User: The target is the cold-shock DNA-binding domain-containing protein CspA from Nitrososphaerota.

Target sequence: MPNFCMILSLYAQLMVYTWCFLRNFNMETGTVKWFNQRKGFGFIEREGEAKDLFVHQTEVEGNIRDGDKVEFDIGESEKGPNATKVKRVE

Starting nanobody, numbered sequentially along the chain: QVQLVESGGGLVQAGGSLRLSCTASGRTSSIALIAWFRQAPGKEREFLATVWWEDGSTYYMDSVKGRFTISRDKGKNTVYLQMDSLKPEDTAVYYCTAIFEDDYDADYWGQGTQVTVSS

The predicted pose of the binder on its target:
Amino acid sequence: MPNFCMILSLYAQLMVYTWCFLRNFNMETGTVKWFNQRKGFGFIEREGEAKDLFVHQTEVEGNIRDGDKVEFDIGESEKGPNATKVKRVE
Amino acid sequence: QVQLVESGGGLVQAGGSLRLSCTASGRTSSIALIAWFRQAPGKEREFLATVWWEDGSTYYMDSVKGRFTISRDKGKNTVYLQMDSLKPEDTAVYYCTAIFEDDYDADYWGQGTQVTVSS
């Protein structure tokens, strides 16, 4: 029979795996349709999606420009989805 | 060519409300969105909120979410910013700007309207 220490270690490993899986599950990819550098916002388009996602520079890690490939999380709000934690992927 | 005119600014006590208007004239058929910015003395221009022209969807910065409401009236070519629970920190010149469907880098701004919130 597994001892108590082995059972706790397995739970700890499962908790880490579940956390990593849930974090990555929310990530999506898309292409910067346009980003206005002076105004600090733009839009991300996604393959197969009709509605583009708004992005503000405070949600951008580093810099993005028109045509960049990006990864991001989908934000939820009363006004509709927007992109968060946006970063360029290459 | 497009012209943007802000109005509705003024002096108001803390806790009060104001409604700003931004009226577009000229070539308005290709407007994709209208956004509100403000600039307080000694600070850089700050983005506040935007509304999509076609479907009326909105986005708000956290600093104004729950206190400010942006809306548009396509029939009057006007965007509104309803400002509630105003604080002295909201004192600034408020500007509207437009983004066009065929020119995302366009640099059209109104002349601004002063909002002063007294303590």

All structures and binding effects here are model predictions, not experimental findings.

What does I99L in the nanobody's CDR3 do?

Model: Computed binding goes down. Ile99 rests against the target's Trp34, Lys39 and Phe41, and with leucine the complex cannot be modelled reliably. Both side chains are hydrophobic, so isoleucine's branching may be what fits.

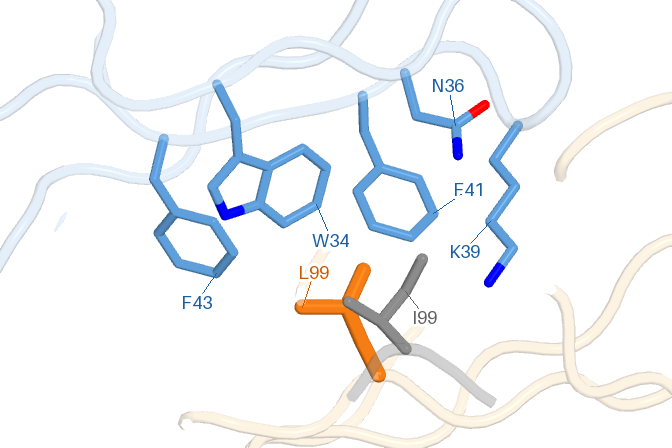
I99L near target Trp34, Lys39 and Phe41, with the old side chain gray, the new one orange and target residues blue. Only one of the repeated predictions is pictured each time, with dashes for its possible hydrogen bonds; the description keeps to bonds found in a majority of the models.

User: What about L33D in CDR1?

Model: This substitution is predicted to be damaging. Leu33 touches Phe41 and Phe43 on the target's strands, while the aspartate variant has no dependable placement. Burying a charge against those rings is probably costly.

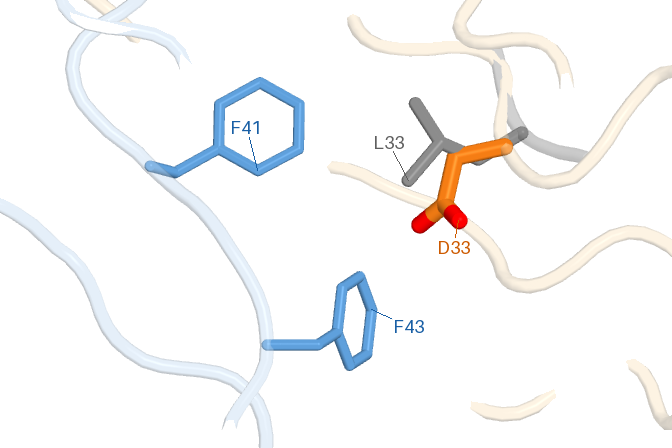
L33D beside target Phe41 and Phe43.

User: And D105E in CDR3?

Model: Computed binding stays about the same. Asp105 hydrogen-bonds through its backbone to the target's Arg38. Glutamate loses that bond and lies near the target's similarly charged Asp66, apparently at little cost. The starting design remains the baseline.

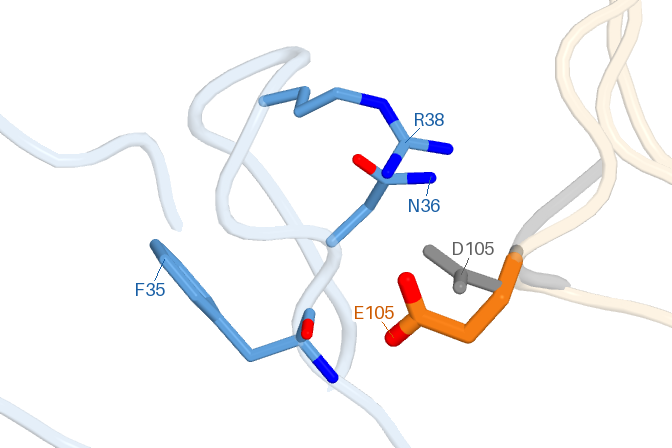
D105E with target Phe35, Asn36 and Arg38.

User: How does Y104K fare next door?

Model: It is expected to reduce affinity. Tyr104 lies against the target's Trp34 and makes a backbone hydrogen bond to Asn36. Lysine leaves the binding arrangement uncertain, perhaps because a flexible, charged chain cannot replace the ring contact.

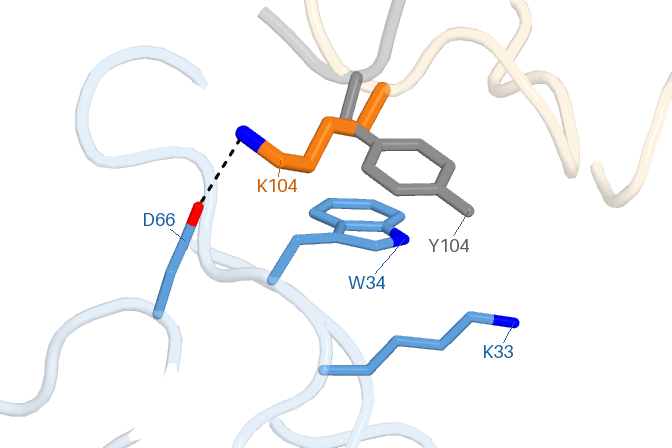
Y104K near target Lys33, Trp34 and Asp66.

User: What happens with D105Q?

Model: The change is predicted to be tolerated, without a gain, so Asp105 stays. Glutamine trades the backbone bond to the target's Arg38 for a hydrogen bond to its Phe35 backbone and contact with Asn36. A negative charge seems unnecessary here.

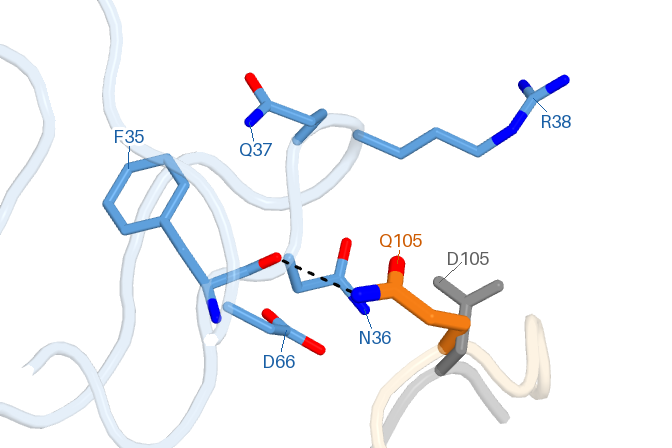
D105Q with target Phe35, Asn36 and Arg38.

User: And A106G, also in CDR3?

Model: The modelled interface improves, and this variant becomes the baseline. Ala106 makes a backbone hydrogen bond to the target's Lys39, whereas glycine only grazes Asn36 and Lys39. These contacts do not explain the gain, though glycine may let the loop settle more comfortably.

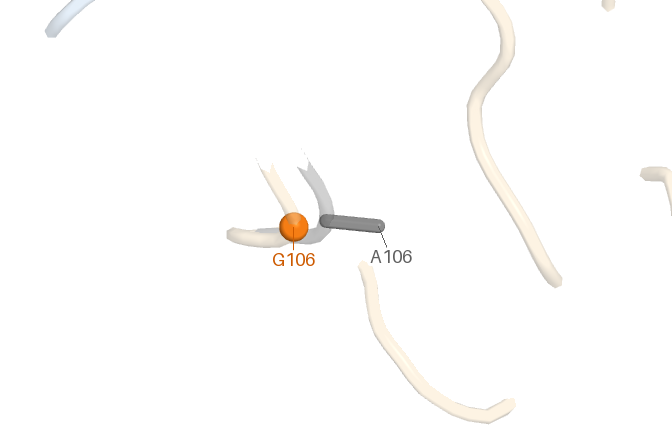
A106G, with no target residue close enough to be drawn.

User: From there, what does G106T do?

Model: Computed binding drops. Of glycine's faint contacts with the target's Asn36 and Lys39, threonine retains only the latter. Its branched side chain may restrict the loop's shape.

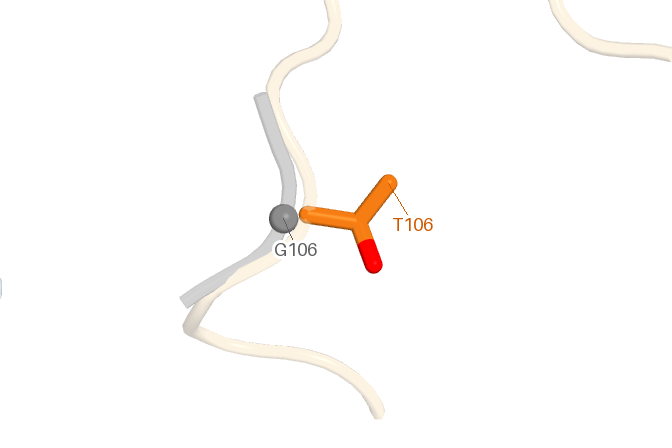
G106T, with no target residue within drawing range.

User: What about G106K?

Model: Lysine is expected to reduce affinity, so Gly106 stays. It too merely brushes the target's Lys39 and loses the light touch on Asn36. Since alanine, threonine and lysine all trail glycine, backbone freedom or small size probably matters.

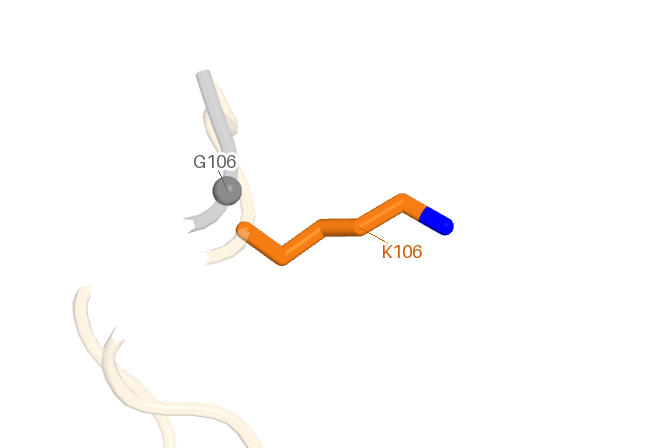
G106K, with no target residue near enough to show.

User: How does I99Y compare with the baseline?

Model: The modelled interface deteriorates sharply. Isoleucine's fit against the target's Trp34, Lys39 and Phe41 gives way to a complex with no trustworthy arrangement. Taken with the leucine result, this suggests a site selective for shape, with little room for a ring.

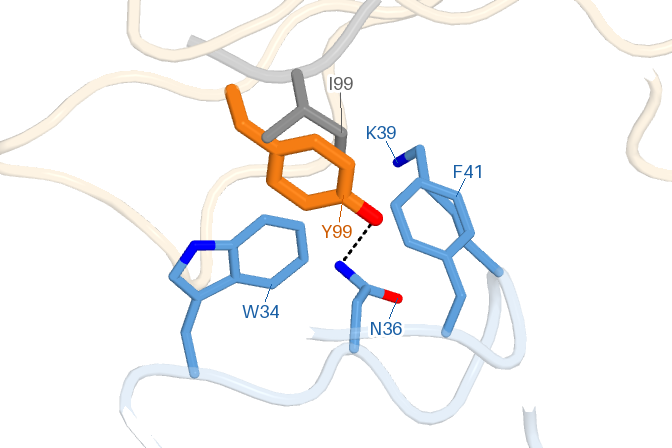
I99Y among target Trp34, Asn36, Lys39 and Phe41.

User: What does W52F do in CDR2?

Model: Predicted affinity hardly moves, and the substitution is not kept. Phenylalanine meets the target's Phe43 and Phe54 as tryptophan does, so a smaller ring seems sufficient. The hydrogen bond from the binder's Ser57 to the target's Lys51 disappears without an evident net penalty.

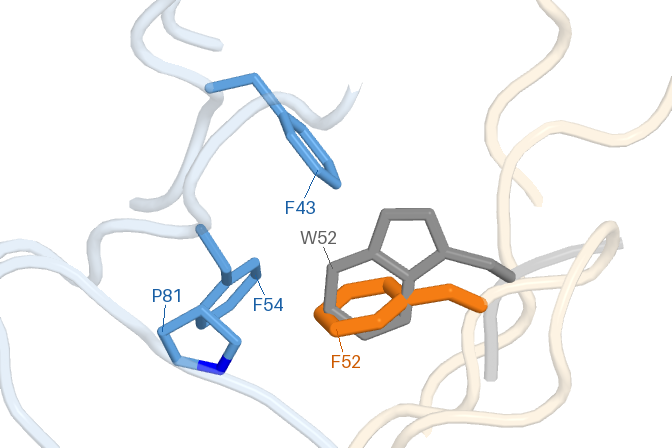
W52F beside target Phe43, Phe54 and Pro81.

User: And Y104H?

Model: Histidine is predicted to be tolerated but no better, so Tyr104 stays. It preserves the contact with the target's Trp34 and the backbone bond to Asn36, and adds a hydrogen bond to Trp34. Given the lysine result, a flat ring appears to be the useful feature.

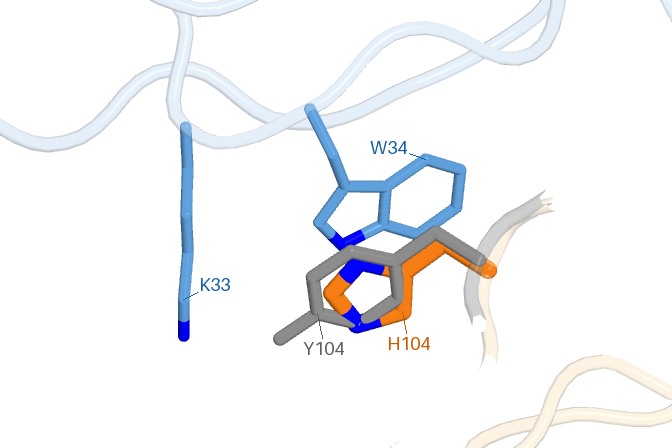
Y104H next to target Lys33 and Trp34.

User: What is the effect of D107M in CDR3?

Model: Computed binding goes down steeply. Asp107 lies against Arg38 in a target loop and forms a salt bridge with it. Neutral methionine cannot make that charge pair, which may be why this variant has no reliable bound model.

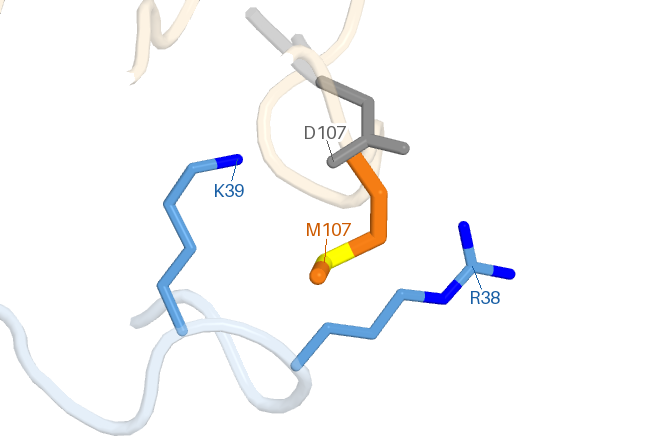
D107M near target Arg38 and Lys39.

User: How about S57F in CDR2?

Model: It is expected to enhance affinity and joins A106G in the baseline. Serine hydrogen-bonds to the target's Lys51, whereas phenylalanine spreads against Lys51, Lys79, Gly80 and Pro81. Lysine stems and proline offer nonpolar surface, and covering it plausibly outweighs the lost bond.

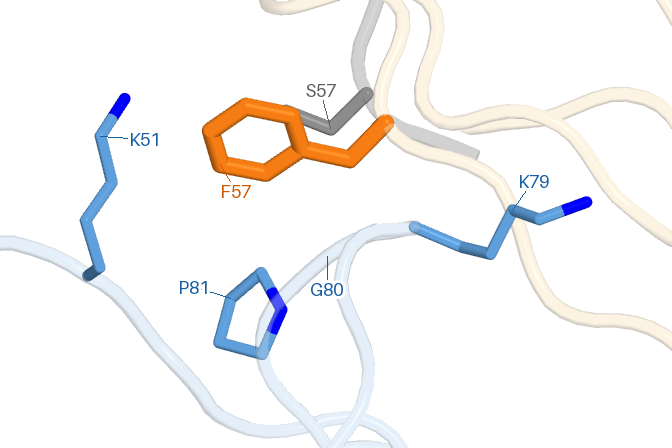
S57F with target Lys51, Lys79, Gly80 and Pro81.

User: On that background, what does W52R do?

Model: Computed binding goes up, and Arg52 is carried forward. Tryptophan contacts the target's Phe43 and Phe54; arginine keeps Phe43 and hydrogen-bonds to the backbone of the target's Asp52. Its long stem and polar tip seem suited to this mixed surface.

Other shifts may contribute. The binder's Leu33 now reaches the target's Trp34, while the binder's Phe57 leaves target Pro81 and gains Phe54 and Ser77.

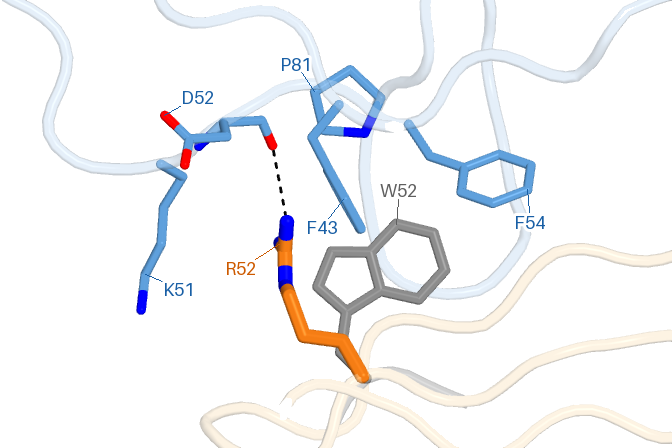
W52R among target Phe43, Asp52, Phe54 and Pro81.

User: And F57R?

Model: The modelled interface deteriorates. The ring's contacts with the target's Phe54, Ser77 and Gly80 are lost. Arginine bonds to the target's Asp52 backbone but lies against Lys51, where the positive charges probably repel. The binder's Tyr59 also loses contact with the target's His56.

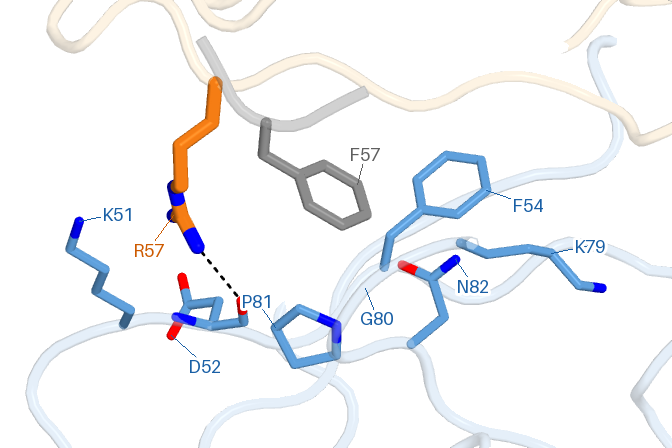
F57R near target Lys51, Asp52, Phe54 and Gly80.

User: Back in CDR1, what about L33F?

Model: This is predicted to be severely damaging. Leucine spans the target's Trp34, Phe41 and Phe43, but phenylalanine misses Phe41. The larger, rigid side chain may sit poorly in this aromatic cluster.

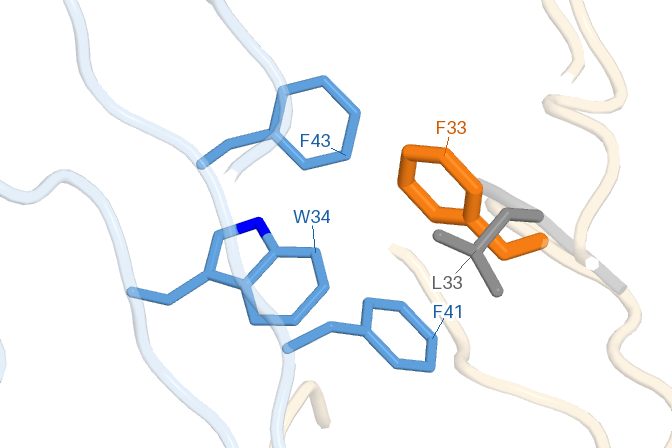
L33F beside target Trp34, Phe41 and Phe43.

User: And L33V?

Model: Computed binding is essentially unchanged, so Leu33 stays. Valine touches the same target rings, supporting the idea that a compact aliphatic group fits. Elsewhere, the binder's Phe57 exchanges target Ser77 for Lys79, Ile99 gains target Asn36, and Tyr59 loses target His56.

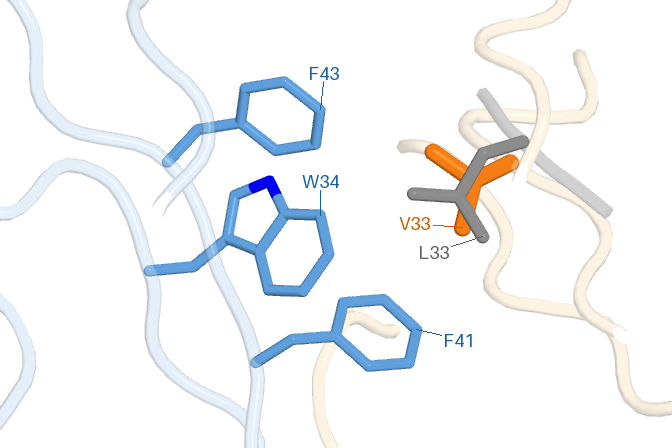
L33V beside target Trp34, Phe41 and Phe43.

User: What does R52L do?

Model: Leucine is expected to reduce affinity. It keeps arginine's contact with the target's Phe43, but its side chain cannot hydrogen-bond to the target's Asp52 backbone. That loss may explain the decline, despite a new contact between the binder's Phe57 and the target's Lys79.

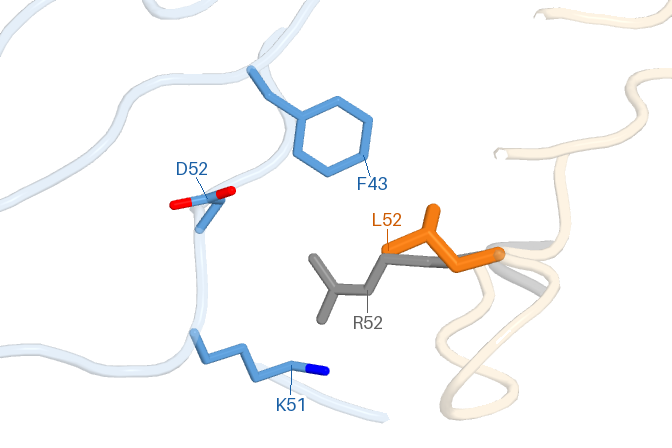
R52L with target Phe43, Lys51 and Asp52.

User: Which design is best overall?

Model: The variant combining W52R, S57F and A106G has far better computed binding than the start, and its interface is modelled with confidence.

Its sequence: QVQLVESGGGLVQAGGSLRLSCTASGRTSSIALIAWFRQAPGKEREFLATVRWEDGFTYYMDSVKGRFTISRDKGKNTVYLQMDSLKPEDTAVYYCTAIFEDDYDGDYWGQGTQVTVSS

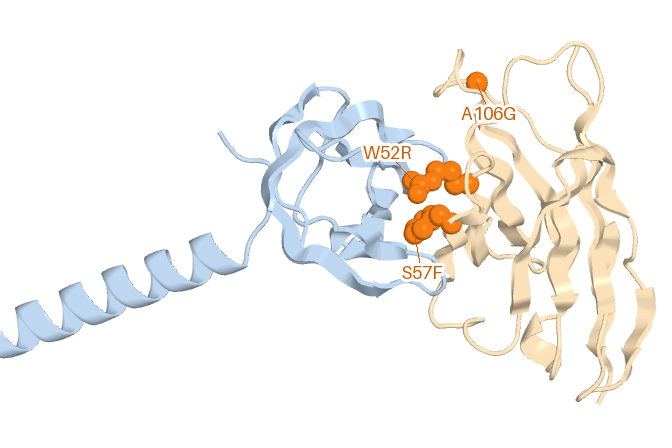
The whole complex, with the target pale blue, the binder pale orange and the W52R, S57F and A106G sites as orange spheres.

User: What does this target want from a binder?

Model: The predictions favor close-fitting hydrophobic cover for the target's Trp34, Phe41 and Phe43: leucine or valine at binder position 33, isoleucine at 99, and tyrosine or histidine at 104. Framework residues Phe37 and Phe47 also meet the target's Phe41, although no variant tests them.

In CDR3, they favor Asp107 opposite the target's Arg38 and glycine at 106, while 105 accepts aspartate, glutamate or glutamine. In CDR2, they favor phenylalanine at 57 and, alongside it, arginine at 52, which combines nonpolar contact with a hydrogen bond to the target's backbone.

They argue against aspartate or a bulky ring at 33, reshaping Ile99, lysine at 104, adding a side chain at 106, and giving up the salt bridge at 107. Leucine in place of Arg52 is also disfavored, as is a positive charge at 57 beside the target's Lys51.